Biochemist: The target is a four-helix bundle copper-binding protein from Pseudomonadota, possibly one domain of a longer chain. The site is a mostly helical face rich in alanine, cysteine and larger nonpolar residues.

Target: MHCLEKGGPHAEPDHIRLLLDCAEICQTSANFMLRGSDLYTLTCEVCAETCEQCGDSCEQFENDPHMQACAQTCRSCADACQAIAEEAGVE

Starting minibinder: HSSKLKKIYEVLKPMEPSEAFQIAAIFESIEDFKKEVKKKAADDDDDSDELKEAIDFLDRAEKELDRIKKTSDEFKKKVDELEKELENN

Predicted structure:
Amino acid sequence: MHCLEKGGPHAEPDHIRLLLDCAEICQTSANFMLRGSDLYTLTCEVCAETCEQCGDSCEQFENDPHMQACAQTCRSCADACQAIAEEAGVE
Amino acid sequence: HSSKLKKIYEVLKPMEPSEAFQIAAIFESIEDFKKEVKKKAADDDDDSDELKEAIDFLDRAEKELDRIKKTSDEFKKKVDELEKELENN
Repeated sequence: MHCLEKGGPHAEPDHIRLLLDCAEICQTSANFMLRGSDLYTLTCEVCAETCEQCGDSCEQFENDPHMQACAQTCRSCADACQAIAEEAGVE
Repeated sequence: HSSKLKKIYEVLKPMEPSEAFQIAAIFESIEDFKKEVKKKAADDDDDSDELKEAIDFLDRAEKELDRIKKTSDEFKKKVDELEKELENN
């Protein structure tokens, strides 16, 4: 279930897409916070879910230091987004 | 002043190194997929729809990565400005 098929078109594009989505939603959430937009609570919910899936995907690359660092980073971002969303009272 | 700004800063400051790791992971994954696509094209695989779709995906992914890099530069600048604001309290 966590087996990667290098060269398989479904596995490689799906992973790259998750990485791109995670980076973008994290940046969007940060920009909303900096701008003072209350809508950041909604983006943080998406961010937390995206970063969890991205982290799971990165962890499948067992001997890849960049992917392992990215996985740890994704989980940290998800935790930060959840904490901010919960403090604002989004449930 | 500033307890709200300090809280935002505490969340955002760790995100700076996080973006660098994300960018590196995206770049590495794109380059790895390009190598696989090139290898399949060299193996006498015809102009299959799958190969064309992979090439189109890679072209878009590289453009998206460029956009993420530019946004990351703006993000770091804004966090630096927030940091200066907190120091001037």

Structural biologist: All structures and outcomes here come from computation, so real binding may differ.

Biochemist: Do the binder mutations I26→K and I30→L improve complementarity?

Structural biologist: No, predicted binding worsens drastically. In the starting design, our incumbent, I26 rests on target L19 and L20, and I30 on target I16. The mutant has no reliable placement, perhaps because lysine brings charge into a greasy patch.

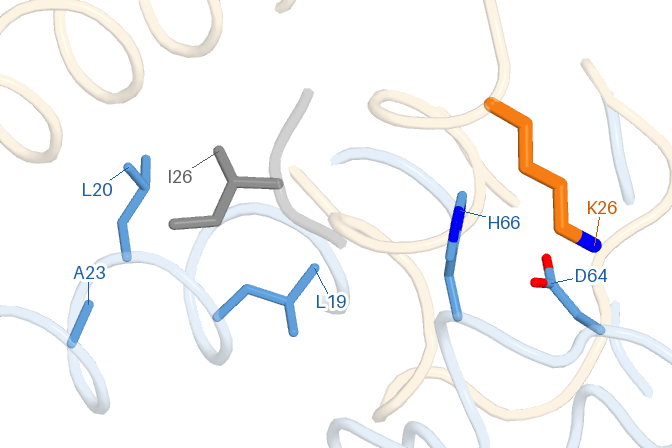
I26→K laid onto the earlier pose near target L19 and L20, with the old side chain gray, the new orange and target residues blue. Each close-up shows one of several predicted models, with close polar atoms joined by dashes; some don't hold up in repeat predictions, and the text doesn't count them.

Biochemist: Do E28→R and F57→L strengthen the hold?

Structural biologist: No, it is predicted to weaken greatly. R28 turns likely repulsion from target D64 into a salt bridge, though a hydrogen bond to target H66 goes. On the second helix, L57 keeps target P13 but loses I16, which may outweigh the charge pairing.

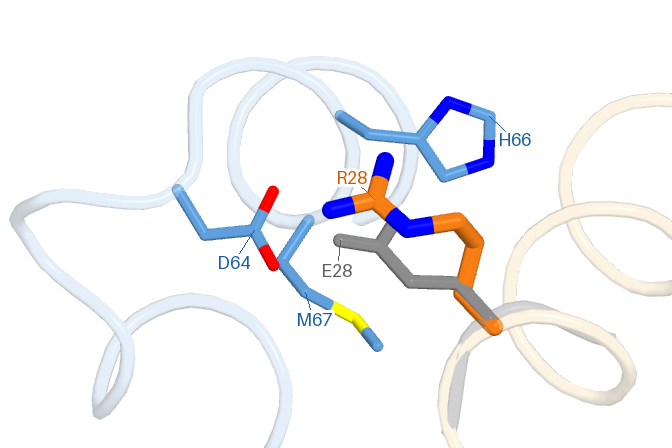
E28→R beside target D64 and H66.

Biochemist: Is complex formation favoured by T71→N and F75→L?

Structural biologist: Favoured, in the prediction, so this becomes the incumbent. N71 hydrogen-bonds to target Q27, where threonine only made contact. L75 keeps target A30 and trades L34 for Q27. Pairing two amides plausibly helps, though either mutation could be responsible.

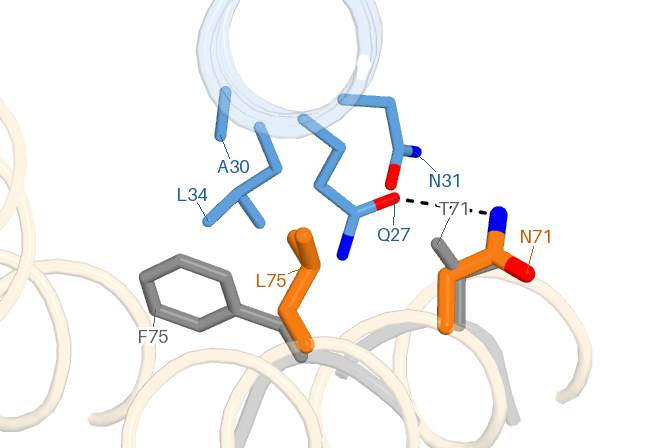
T71→N and F75→L near target Q27, A30 and L34.

Biochemist: Do K7→R, I26→W and A61→V make a better fit?

Structural biologist: No, computed binding is far worse. R7 keeps the salt bridge to target E87, V61 meets target I16, and W26 exchanges target L20 for I16. The binder shifts, and its I8 and L12 leave target M33. Tryptophan may be too bulky here.

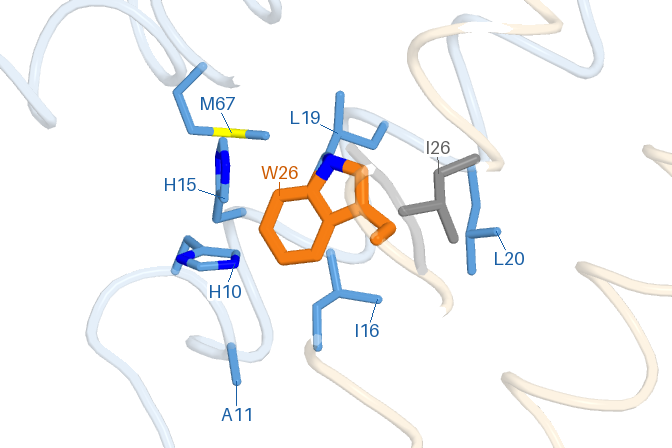
I26→W near target I16, L19 and L20.

Biochemist: Do K4→N, E28→I and I30→Q tighten the grip?

Structural biologist: No, the expected grip is much weaker. N4 loses a faint touch on target Y40, and polar Q30 leaves target I16, which I28 now meets. The binder moves, pulling its A25 off target L19. Losing nonpolar cover at position 30 is one possible cause.

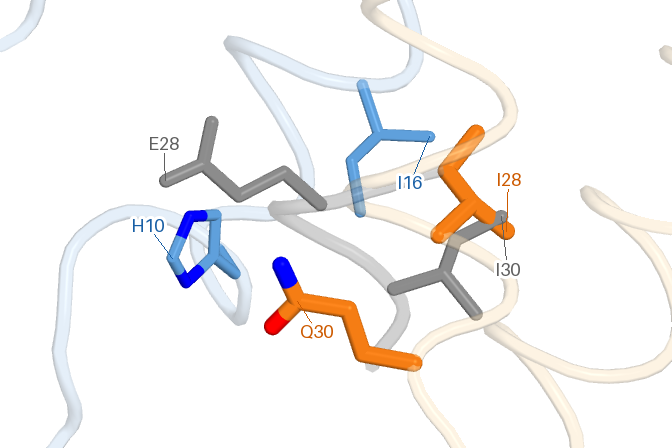
E28→I and I30→Q near target H10 and I16, with the old binder laid onto the new pose.

Biochemist: Do K7→R, P14→A and E64→D favour the complex?

Structural biologist: They are predicted to, and all three carry forward. R7 retains the bridge to target E87, and A14 grazes target A80. Binder D64 stays on target L20, unfavourably near target E24. These contacts hardly explain the gain, though replacing proline may steady the first helix.

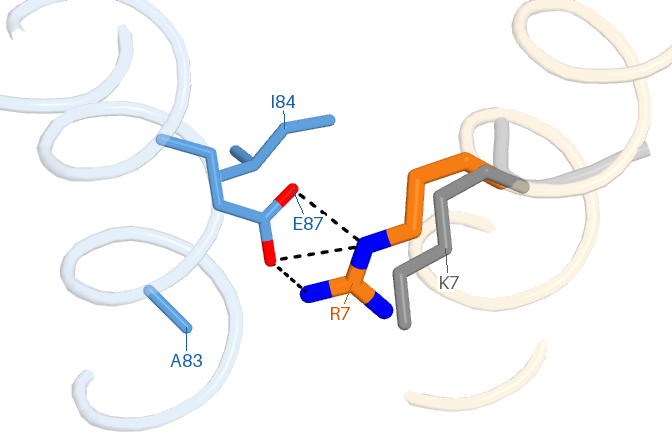
K7→R beside target I84 and E87.

Biochemist: Do F21→E and I68→Q improve complementarity?

Structural biologist: No, predicted binding is about unchanged, so the incumbent stays. E21 lies on target A69, C70 and T73, as phenylalanine does. Q68 trades nonpolar contacts for a hydrogen bond to the target L20 backbone, while binder R67 loses its bridge to target E24. Gains and losses may cancel.

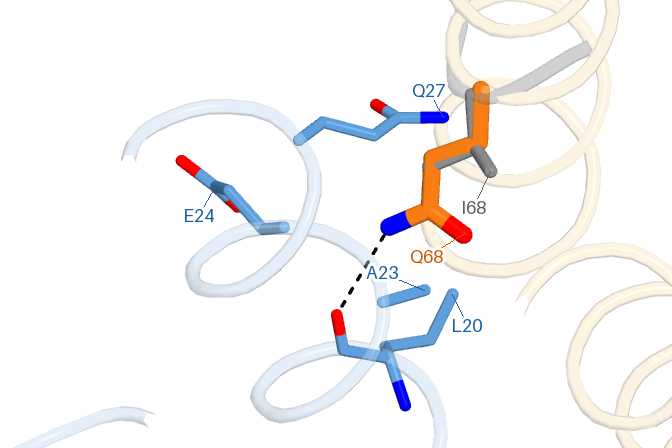
I68→Q near target L20, A23 and Q27.

Biochemist: Do M15→W and N71→L strengthen the hold?

Structural biologist: No, the modelled hold weakens. W15 keeps target C26, C77 and C81 and adds A30, but binder V11 loses target M33, suggesting crowding. Leucine at 71 cannot hydrogen-bond to target Q27.

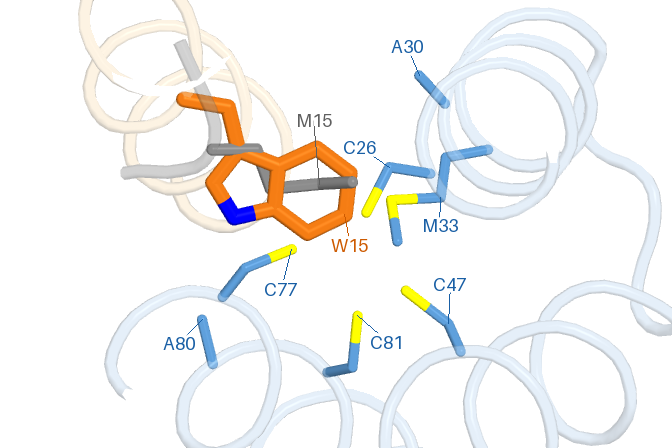
M15→W among target C26, A30, C77 and C81.

Biochemist: Is the complex favoured or disfavoured by I8→L and M15→I?

Structural biologist: Neither, by prediction, and they are not kept. L8 adds target Y40 and I84 to its M33 contact, while I15 loses target C77. One may offset the other.

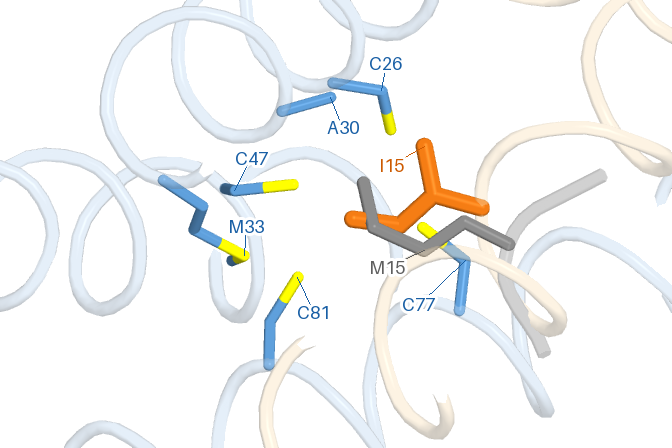
M15→I near target C26, C77 and C81.

Biochemist: Do R7→Q, F21→M and S72→R improve the fit?

Structural biologist: No, computed binding barely moves, leaving the incumbent in place. Q7 hydrogen-bonds to target E87, so the salt bridge seems dispensable. M21 preserves the ring's contacts, and position 72 still just brushes target Q27.

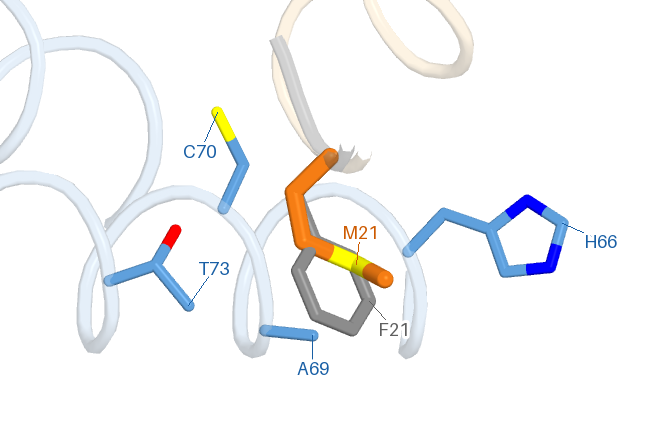
F21→M against target A69, C70 and T73.

Biochemist: Do L12→F and M15→L tighten the hold?

Structural biologist: No, it is expected to loosen. F12 gains nothing beyond leucine's contacts with target A30 and L34. L15 keeps target C77 but loses C26 and C81, which isoleucine retains, so side-chain shape may matter.

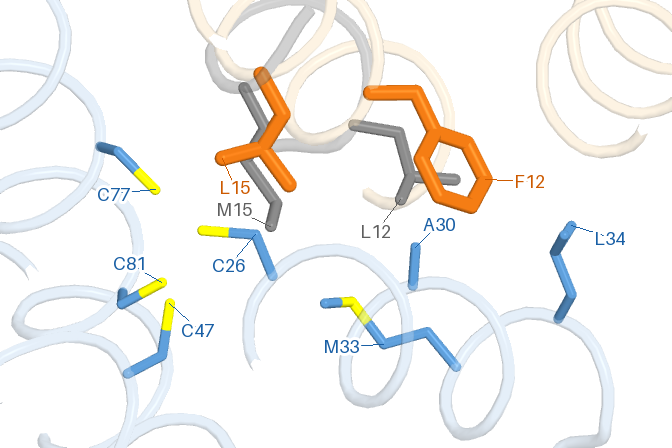
L12→F and M15→L near target C26, A30, L34 and C77.

Biochemist: How does complex formation respond to E19→L, Q22→Y and F57→L?

Structural biologist: It is strongly disfavoured in the prediction. Binder L19 forfeits a hydrogen bond to target Q27. Y22 adds target C22 and C70, but binder M15 leaves target C26 and C77. L57 again loses target I16. Both mutants containing it fare very badly, implicating it without proof.

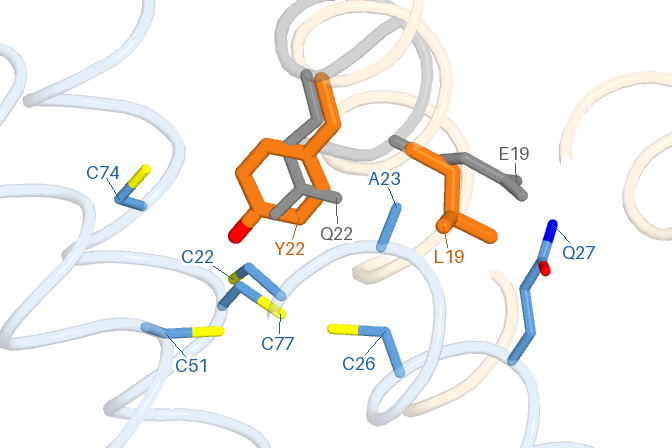
Q22→Y and E19→L near target C22, A23 and Q27.

Biochemist: Do E28→D, E50→A and I68→V improve complementarity?

Structural biologist: No, predicted binding is much the same, and the incumbent stands. D28 hydrogen-bonds to target H66, and position 50 remains off the interface. V68 sheds target L20 and E24 but keeps A23 and the backbone hydrogen bond involving Q27, which may suffice.

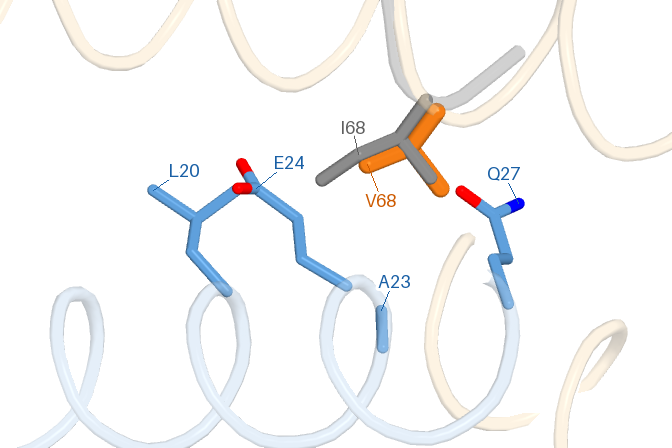
I68→V near target L20, A23 and Q27.

Biochemist: Do I8→Y, Q22→F and I30→L strengthen the grip?

Structural biologist: No, the computed grip weakens. Y8 adds target Y40 and I84, F22 adds target C22 and C70, and L30 stays on target I16. Yet binder S18 loses target T73, as it does with tyrosine at 22. A ring there may prop the helices apart.

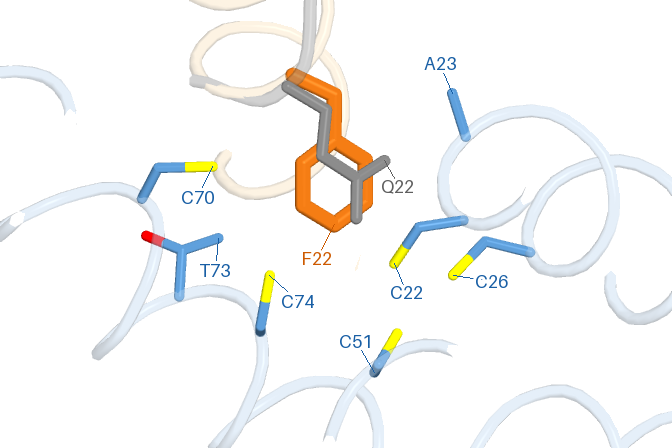
Q22→F near target C22, A23, C70 and C74.

Biochemist: Is the complex favoured by A25→S, N71→D and L82→Y?

Structural biologist: Formation looks unaffected in the model, so they are dropped. S25 loses target C70, D71 loses the hydrogen bond to target Q27, and Y82 settles on target L34. Either that compensates or the bond contributes little.

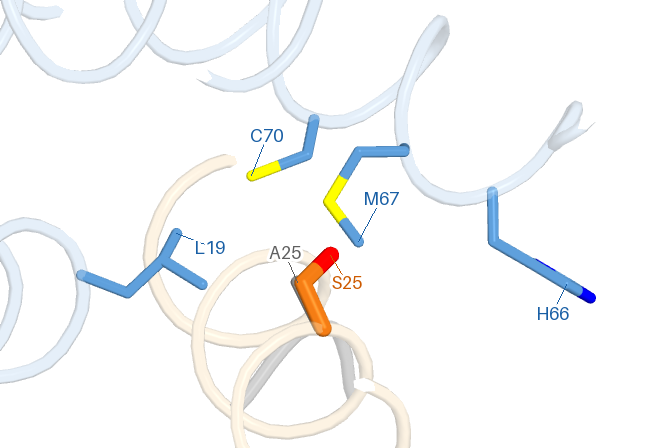
A25→S near target L19, M67 and C70.

Biochemist: Do S18→A, E19→Q and Q22→L improve the fit?

Structural biologist: Yes, predicted binding improves, giving a new incumbent. A18 adds target C77 to T73. Q19 keeps the hydrogen bond to target Q27 and adds one to the target A23 backbone. L22 extends from target A23 and C74 to L19, C22 and C70. Leucine probably suits this nonpolar patch without a ring's bulk, but the credit cannot be separated.

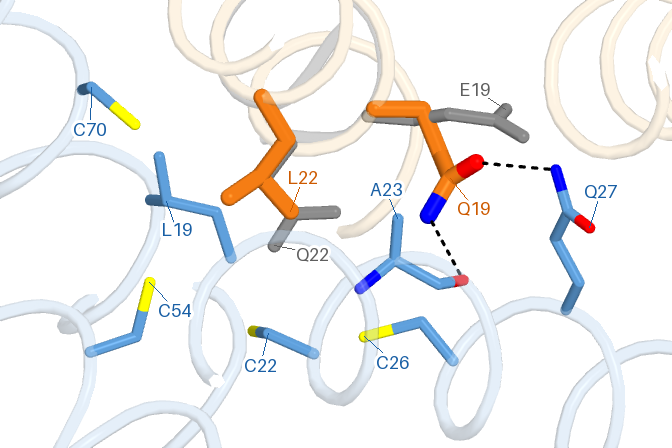
Q22→L and E19→Q near target C22, A23, Q27 and C70.

Biochemist: Do V11→M, K40→M and R67→L strengthen the hold?

Structural biologist: No, the predicted hold weakens. M11 adds target C81, position 40 makes no lasting contact, and L67 gives up the bridge to target E24. Binder N71 also loses its hydrogen bond. Each loss is tolerated elsewhere, so their combination or methionine's extra length may be responsible.

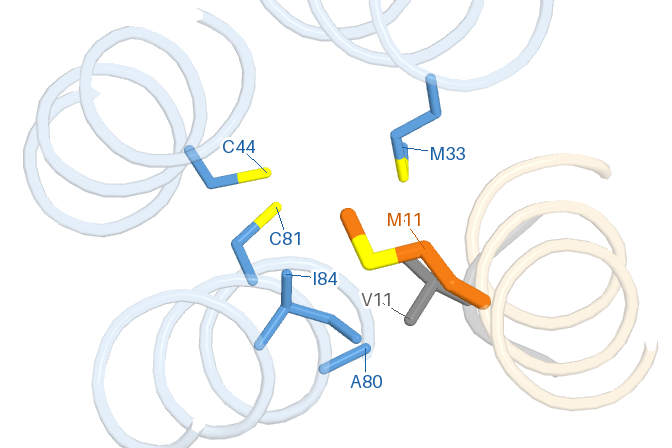
V11→M near target M33, A80, C81 and I84.

Biochemist: Is complex formation favoured by S29→T and F33→Y?

Structural biologist: It is predicted to be essentially unaffected, so neither is kept. T29 adds target E12 and H15, while Y33 trades target A11 for E12. Both preserve their contact with target I16, perhaps the one that matters.

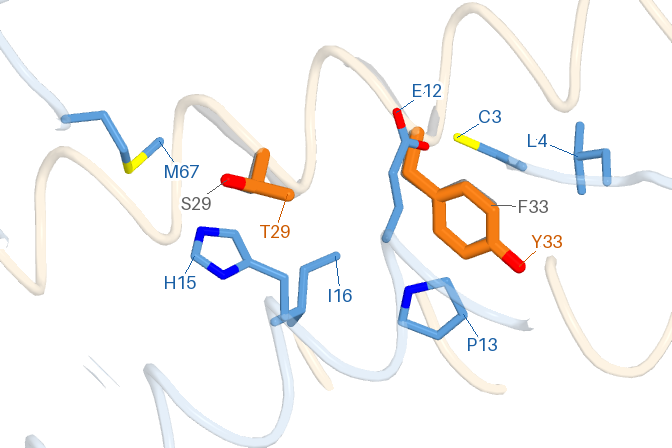
S29→T and F33→Y near target E12, P13 and I16.

Biochemist: Which design is best overall?

Structural biologist: The one carrying K7→R, P14→A, S18→A, E19→Q, Q22→L, E64→D, T71→N and F75→L. Its interface is confidently modelled, and its predicted binding far exceeds the starting design's.

Final design: HSSKLKRIYEVLKAMEPAQAFLIAAIFESIEDFKKEVKKKAADDDDDSDELKEAIDFLDRAEKDLDRIKKNSDELKKKVDELEKELENN

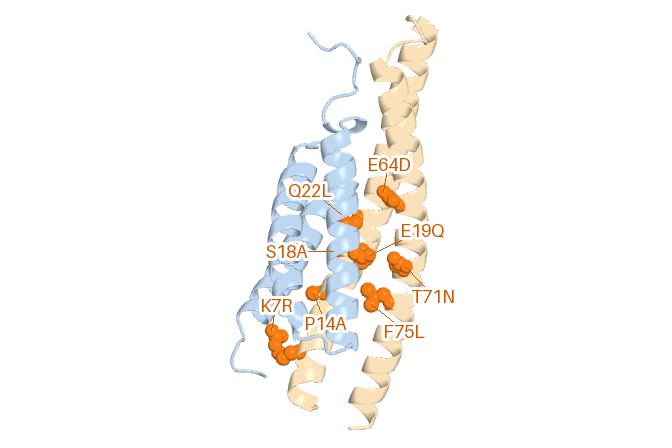
The final complex, with the target pale blue, the binder pale orange and side chains differing from the start as orange spheres.

Biochemist: What does this target want from a binder?

Structural biologist: With the caveat that mutations always come in groups, the predictions favour a close nonpolar fit. Binder I26, I30, F33 and F57 cover target P13, I16, L19 and L20. Binder V11, M15, A18 and L22 follow the target's cysteine-rich strip, with I8 and L12 on target M33 and L34. Polar partners suit the polar residues: binder Q19 and N71 for target Q27, R67 for target E24, and arginine or glutamine at 7 for target E87. Binder positions 21 and 68 appear tolerant.

The predictions argue against rings at binder position 22, lysine or tryptophan at 26, leucine at 57, and tryptophan or leucine at 15. They also discourage larger side chains whose new contacts come at their neighbours' expense.